# Designing a minibinder for an archaeal arginine decarboxylase

The target is an arginine decarboxylase from Archaea.

Target sequence: MTASCCMLAPHSYVLLSTDADSDTPLNAFDEALRARGVANFNFIGVSSILPRYCRQAPLSEVRDIQEGSFMYCVMSRIESDTPGATISSAIACATTTSTVGCVAEFNGHCSGTEAEREAIRRARAMVASRDAEVESIEVTSATHVVKQCGCSVSLCLLLY

The site combines an N-terminal loop (including M7, L8 and A9), strand residues such as N42, I44, F70 and Y72, the loop from I65 to S69, and the terminal Y160. The binder is a 74-residue helical protein.

Starting binder: QSEEEVRQANRLLFRFGAELFALFQQGEASDEAIAAVEAAQLEEAKRRFPDELPEVFELAQRIHVGVFREHMAQ

Co-folded model of the target and the binder:
């Protein structure tokens, strides 16, 4: 296989989840990202496939990326301006024994446990559709009870 | 095709993306500015990875510009 076959393939991924409340949905989203030190990037959503050998890395590896830069990611994001509402987001990353890894996301007005379960179910379905076996699953979620305007966001950030 | 060589090529392509993205952020993403940055990037890629087909790097550049245009339109 030539070196060209793997162009634009990430080496690793970072999972994180966060939530916040603020006076607008946009400000809640910004606050949630700021709490994890990732607000100063431009996130660009991509499809939900990982190269086979792509493995999880710690959030600390994101800190050396220049602020203002773009980052390819998979994002699960939900906002609500209904006080008392419970909102959750989740992402599950499934690696396989034979082929690409699969990333699935879910968000809704539900518990974090329910969101994780659905993200995992979706990731397993994607692996099964490829006639592959799950090697491992990593999952992250955040749950927020809205006070004014709330946001729950989960990210799979792709690193090169 | 060693794993390390593949990773280094992908790291270069990520940096190329960051350079192109900066044009969009600065409001300087004219067709002429993009083409000038792309040409310099392609020359660097040819030096560092002479055994790779140039079309691979050109495809990556098109992907970056396309996704950045769509992103900025939102």
């Amino acid at each position: 296989m030539t070196a060209s076959c793997c162009m634009l393939a990430p080496h690793s991924y970072v999972l994180l989840s966060t939530d916040a409340d603020s006076d607008t949905p946009l400000n809640a989203f910004d606050e949630a990202l700021r709490a994890r030190g990732v607000a100063n990037f431009n996130f660009i959503g991509v499809s939900s496939i990982l190269p086979r050998y792509c493995r999880q890395a710690p959030l600390s590896e994101v800190r050396d990326i220049q602020e203002g830069s773009f980052m390819y990611c998979v994002m699960s994001r939900i906002e609500s301006d209904t006080p008392g509402a419970t909102i959750s987001s989740a992402i599950a990353c499934a690696t396989t024994t034979s082929t690409v890894g699969c990333v699935a996301e879910f968000n809704g007005h539900c518990s974090g446990t329910e969101a994780e379960r659905e993200a995992i179910r979706r990731a397993r379905a994607m692996v099964a559709s490829r006639d592959a076996e799950v090697e491992s699953i990593e999952v992250t979620s955040a749950t927020h009870v809205v006070k004014q305007c709330g946001c729950s966001v989960s990210l799979c950030l792709l690193l090169y | 095709q060693s794993e390390e060589e593949v990773r280094q090529a992908n790291r270069l392509l990520f940096r190329f993306g960051a350079e192109l993205f900066a044009l969009f952020q600065q409001g300087e993403a004219s067709d002429e500015a993009i083409a000038a940055v792309e040409a310099a990037q392609l020359e660097e890629a040819k030096r560092r990875f002479p055994d790779e087909l140039p079309e691979v790097f050109e495809l990556a550049q098109r992907i970056h510009v396309g996704v950045f245009r769509e992103h900025m339109a939102q």

All structures and outcomes here come from prediction, with no affinity measured. Each candidate swaps binder residues in the parent sequence, the best design so far, and is compared with it.

## Around the target's M7 and Y160

Problem: F57, in binder helix 3, rests against target M7. If the binder carried F57H, would its predicted binding get stronger?

Solution: No, it would weaken, and the candidate has no reliable placement on the target. Histidine is smaller and more polar, probably a poorer partner for methionine.

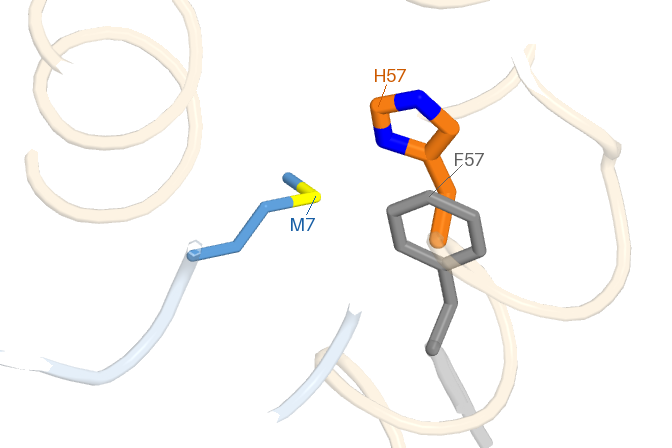
F57H near target M7, with the old side chain gray, the new one orange and the target's residues blue. Only one of the repeated predictions is pictured each time, with dashes for its possible hydrogen bonds; the discussion ignores those that don't recur across predictions.

Problem: E52, in a binder loop, also touches target M7. Would E52K be a gain or a loss?

Solution: A predicted loss, with the binding arrangement left uncertain. Contact with uncharged M7 does not explain why reversing the charge matters.

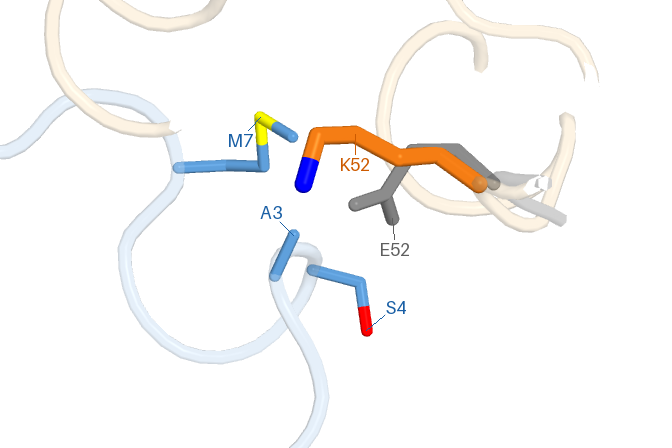
E52K, overlaid on the parent's pose, with target A3, S4 and M7.

Problem: In helix 1, R11 lies against target Y160 and hydrogen-bonds to its backbone, while L13 contacts target M7 and L8. Which way does R11Q/L13Y move binding?

Solution: Downward: predicted binding deteriorates, and no dependable pose emerges. Glutamine may lack arginine's reach, or tyrosine may crowd the loop; the effects cannot be separated.

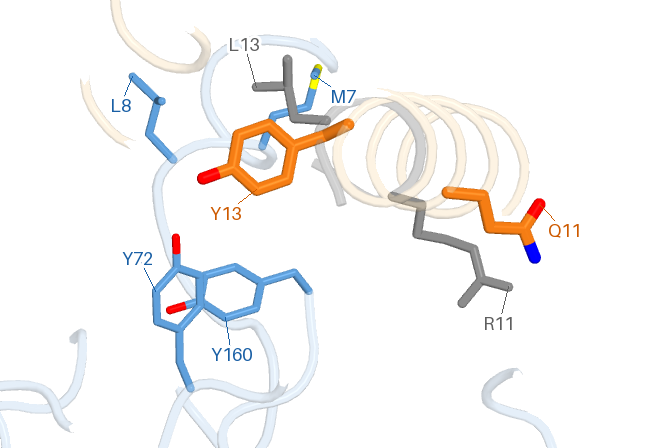
R11Q/L13Y with target M7, L8, Y72 and Y160.

## Target L8 and the F70 strand

Problem: A60, in helix 3, only grazes target L8. Is A60G deleterious?

Solution: No, it is predicted to be advantageous and is carried forward. G60 makes no lasting contact, but binder F21 gains target I44, binder H64 gains target L8, and binder F68 gains target Y72. Glycine usually destabilizes helices, yet losing the methyl group may let this one settle closer.

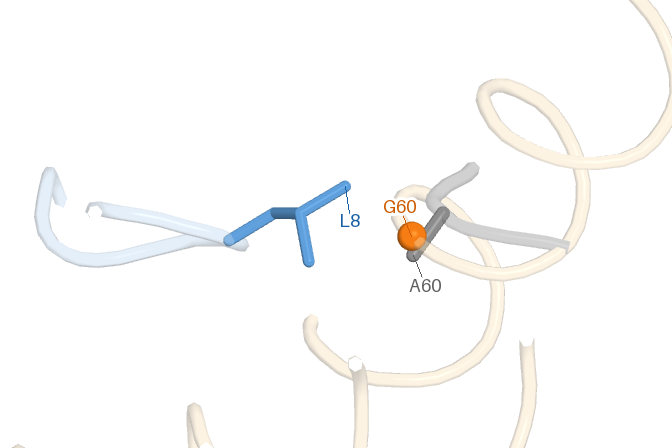
A60G beside target L8.

Problem: A18, in helix 1, just brushes target S69 and F70. Would A18Y strengthen binding?

Solution: Yes, the prediction is stronger, and the parent sequence adopts it. Y18 packs against both residues, probably covering surface that alanine leaves open. Binder F14 also gains contact with target Y72 and loses target I65.

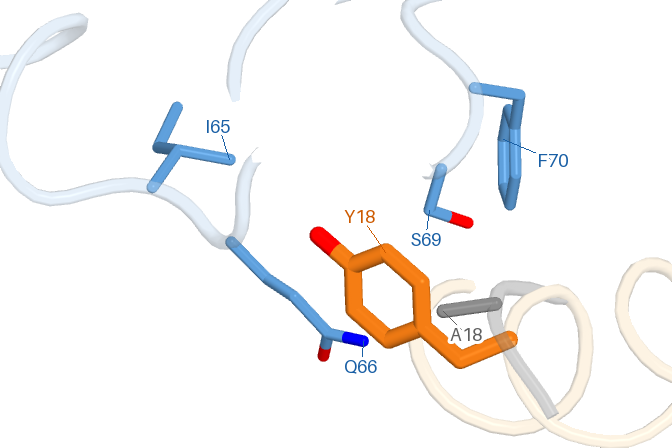
A18Y with target I65, Q66, S69 and F70.

Problem: F21, a turn further along, sits against target N42, I44, S69 and F70. Is F21W a gain or a loss?

Solution: A large predicted loss, leaving the binder's position in doubt. The double ring may be too bulky for a space that suits phenylalanine.

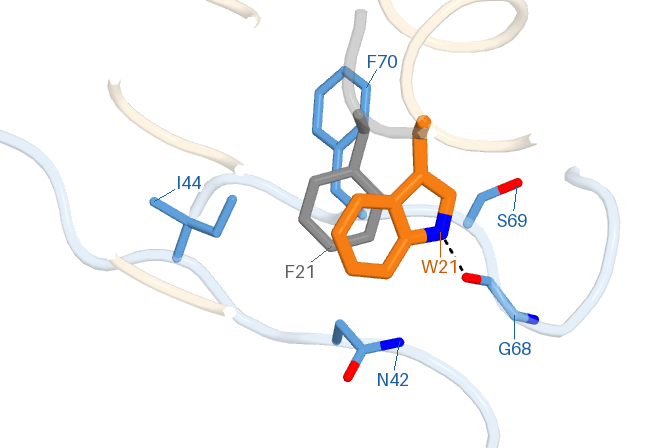
F21W with target N42, I44, G68, S69 and F70.

## The binder's three helices

Problem: L13, in helix 1, contacts target M7 and L8. In which direction does L13K shift binding?

Solution: Sharply downward in the prediction, with no trustworthy pose. Burying a charge against these nonpolar residues is probably costly. Together with the earlier tyrosine candidate, this suggests a preference for a compact aliphatic side chain.

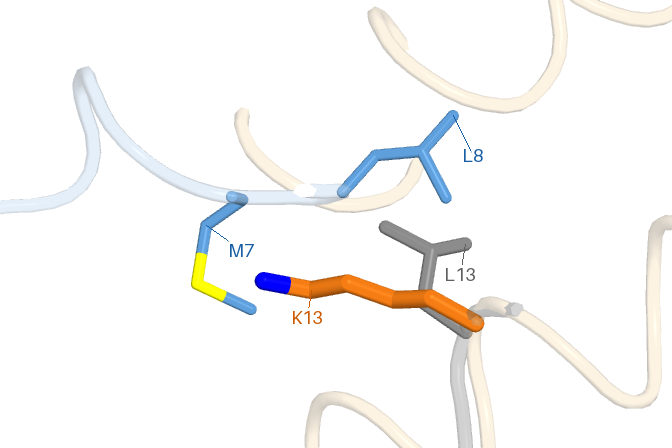
L13K, superimposed on the parent's pose, with target M7 and L8.

Problem: In the current parent sequence, R11 of helix 1 only skims target Y160. Is R11K deleterious?

Solution: Yes, severely so in the model, which cannot place the binder reliably. Lysine keeps the charge, so arginine's reach or hydrogen bonding may matter, though such light contact does not explain so large a drop.

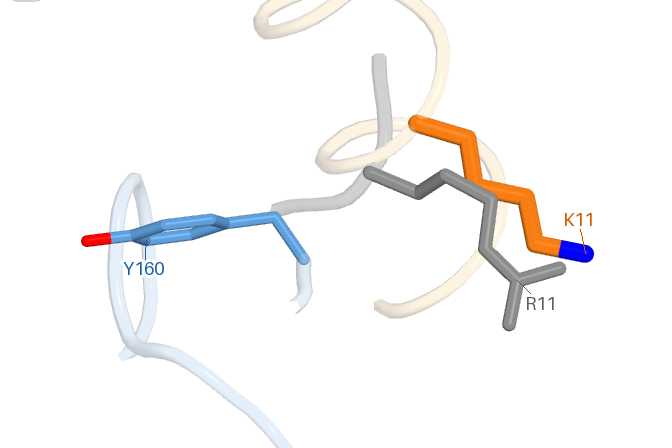
R11K beside target Y160.

Problem: F14, in helix 1, contacts target L8, F70, Y72 and Y160. H64, in helix 3, touches target L8 and Y72 and hydrogen-bonds to the latter. Would F14Q/H64F bind more strongly?

Solution: No, predicted binding is far weaker and the pose is unresolved. One swap removes a ring from an aromatic cluster, and the other removes a hydrogen-bonding group. Either could be responsible.

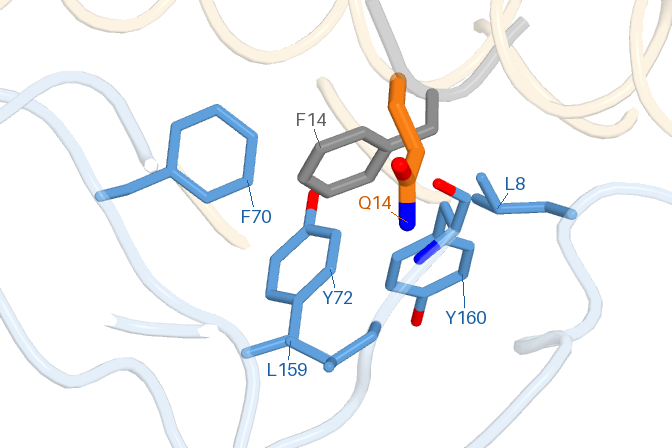
F14Q, laid over the parent's pose, with target L8, F70, Y72, L159 and Y160.

Problem: I63, in helix 3, leans on target L8. Would I63Q be a gain or a loss?

Solution: A heavy predicted loss, without a credible placement. A polar amide likely makes a poor substitute for isoleucine against leucine.

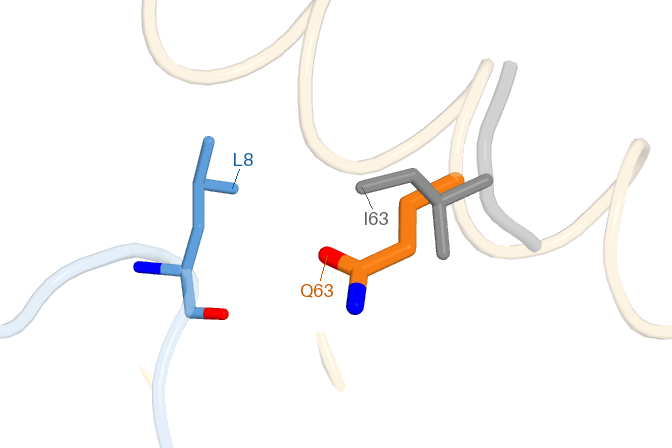
I63Q next to target L8.

Problem: E38, in helix 2, has no sustained contact with the target. Which way, if any, does E38M move binding?

Solution: Upward: predicted binding improves, and the swap is kept. M38 makes no lasting contact either, so the interface offers no explanation. An effect on the binder's own fold is possible.

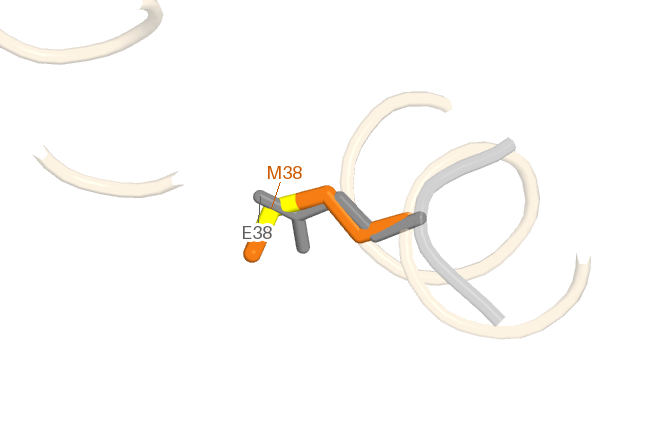
E38M, with no target residue near enough to draw.

## The aromatic patch and its edges

Problem: F14, in helix 1, still meets target L8, F70, Y72 and Y160. Is F14L deleterious?

Solution: Yes, strongly, according to the prediction. L14 keeps target F70 and Y160 but loses L8 and Y72, and binder N10 stops packing against target A9. Hydrophobicity alone seems insufficient; spanning this patch probably takes a broad ring.

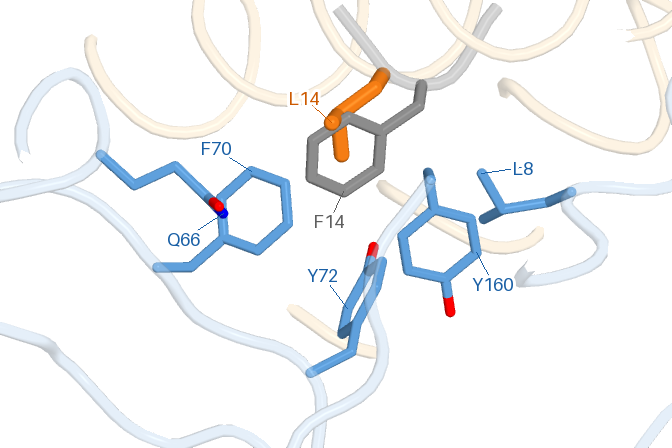
F14L with target L8, Q66, F70, Y72 and Y160.

Problem: F21, in helix 1, covers target N42, I44, S69 and F70. If the binder carried F21D, would binding get stronger?

Solution: No, it is expected to weaken greatly, and no convincing pose remains. Aspartate puts a short, charged group beside nonpolar I44 and F70. Given the tryptophan result, both size and hydrophobicity appear to count.

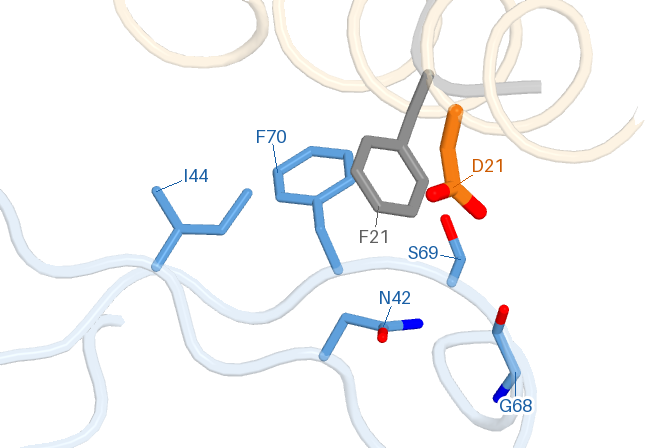
F21D, overlaid on the parent's pose, with target N42, I44, G68, S69 and F70.

Problem: H71, near the end of helix 3, touches target I44. Is H71W a gain or a loss?

Solution: Neither: predicted binding is about the same, so the parent sequence stands. W71 keeps target I44 and adds N42, while binder V67 loses target I44. The changes may cancel.

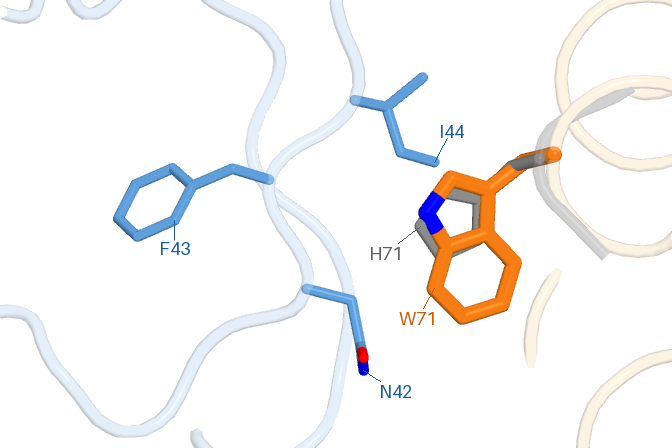
H71W with target N42, F43 and I44.

Problem: Y18, in helix 1, now lies against target Q66 and F70. In which direction does Y18A shift binding?

Solution: Downward: modelled binding deteriorates. A18 only grazes target S69 and F70, and binder F14 loses target Y72. This mirrors A18Y, suggesting that the tyrosine both covers surface and helps seat its neighbor.

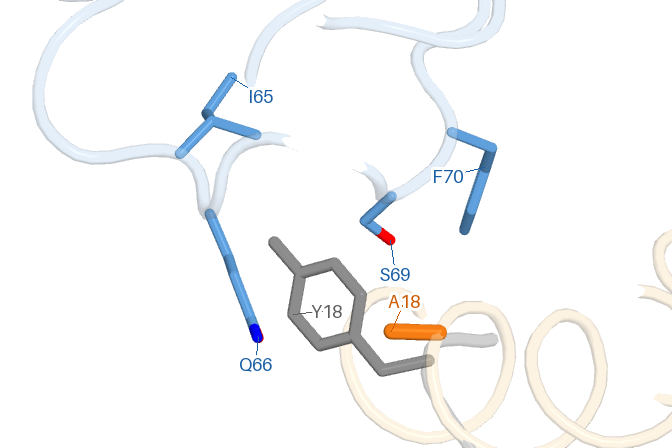
Y18A with target I65, Q66, S69 and F70.

Problem: H64, in helix 3, contacts target L8 and Y72 and hydrogen-bonds to Y72. Is H64F deleterious on its own?

Solution: Yes, predicted binding falls steeply and the pose becomes uncertain. Phenylalanine is larger and cannot make that hydrogen bond, which probably matters. This swap could by itself account for the F14Q/H64F result.

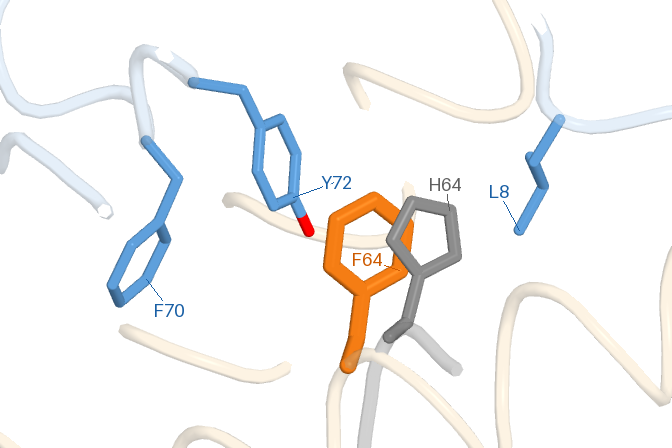
H64F with target L8, F70 and Y72.

Problem: In helix 1, V6 just reaches target C5, while F14 contacts target L8, F70, Y72 and Y160. Would V6F/F14Y strengthen binding?

Solution: Yes, predicted binding gets stronger, and both swaps enter the parent sequence. F6 packs against target M1, C6 and Y53. Y14 keeps the aromatic contacts, trades target L8 for I65, and hydrogen-bonds to the backbone of target F70. Wider packing and the new bond may both help, but neither swap is tested alone.

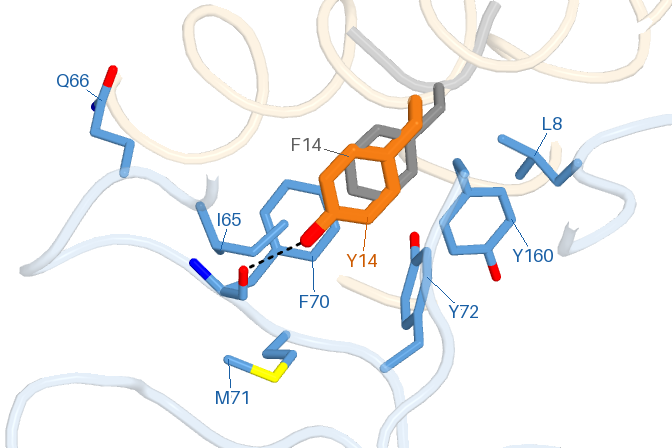
F14Y with target L8, I65, Q66, F70, M71, Y72 and Y160.

Problem: In helix 3, L59 touches target M7, and F68 rests on target I44, F70 and Y72. Is L59V/F68Y a gain or a loss?

Solution: A large predicted loss, with no secure placement. Valine is shorter and less suited to helices, while the added hydroxyl may lack room or a partner. Their separate effects are unknown.

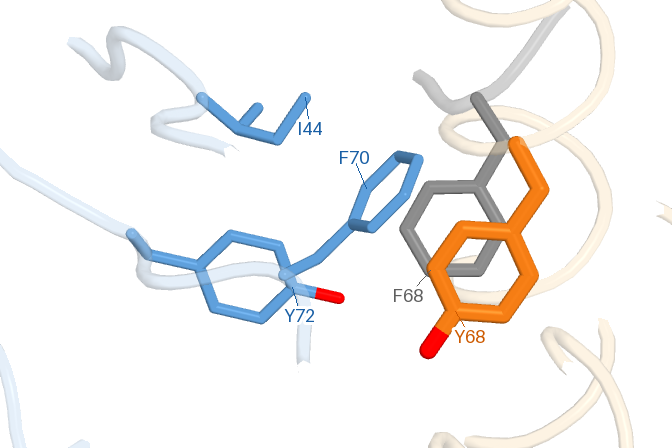
F68Y with target I44, F70 and Y72.

## The whole interface

The best design carries V6F/F14Y/A18Y/E38M/A60G. Its interface is modelled with confidence, and its predicted binding is far better than the starting binder's.

Final binder: QSEEEFRQANRLLYRFGYELFALFQQGEASDEAIAAVMAAQLEEAKRRFPDELPEVFELGQRIHVGVFREHMAQ

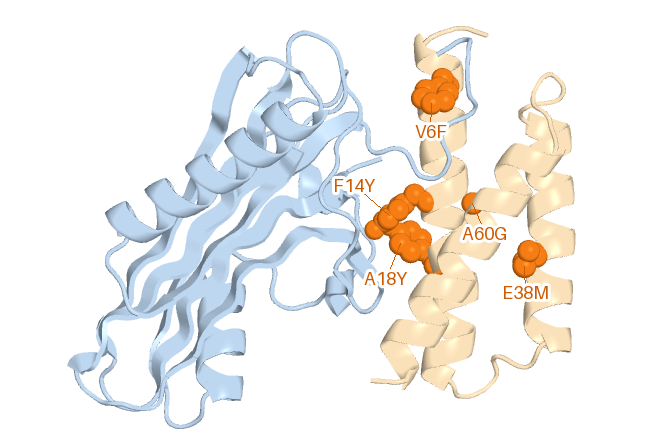
The final complex, with the target pale blue, the binder pale orange and the swapped side chains as orange spheres.

The predictions favor an aromatic face against target F70 and its neighbors: a ring at binder position 14, tyrosine at 18 and phenylalanine at 21. Binder F68 completes that face, with V67 and H71 against target I44. The Y14 and F6 pair is favored jointly, with F6 extending the interface to target M1 and Y53.

Around target M7 and L8, they favor nonpolar binder side chains, notably L13, F57 and I63, with glycine making room at 60. Polar groups are useful where they have partners: binder H64 with target Y72, and binder N10, R11, Y14, Y18 and Q25 with the target's backbone. Methionine at 38 and glutamate at 52 are preferred for reasons the contacts leave open.

The predictions disfavor charge at 13 or 21, polar replacements at 57 or 63, and the L59V/F68Y pair. They also warn against trusting similar-looking swaps: R11K, F14L, F21W and H64F each bring a large predicted loss.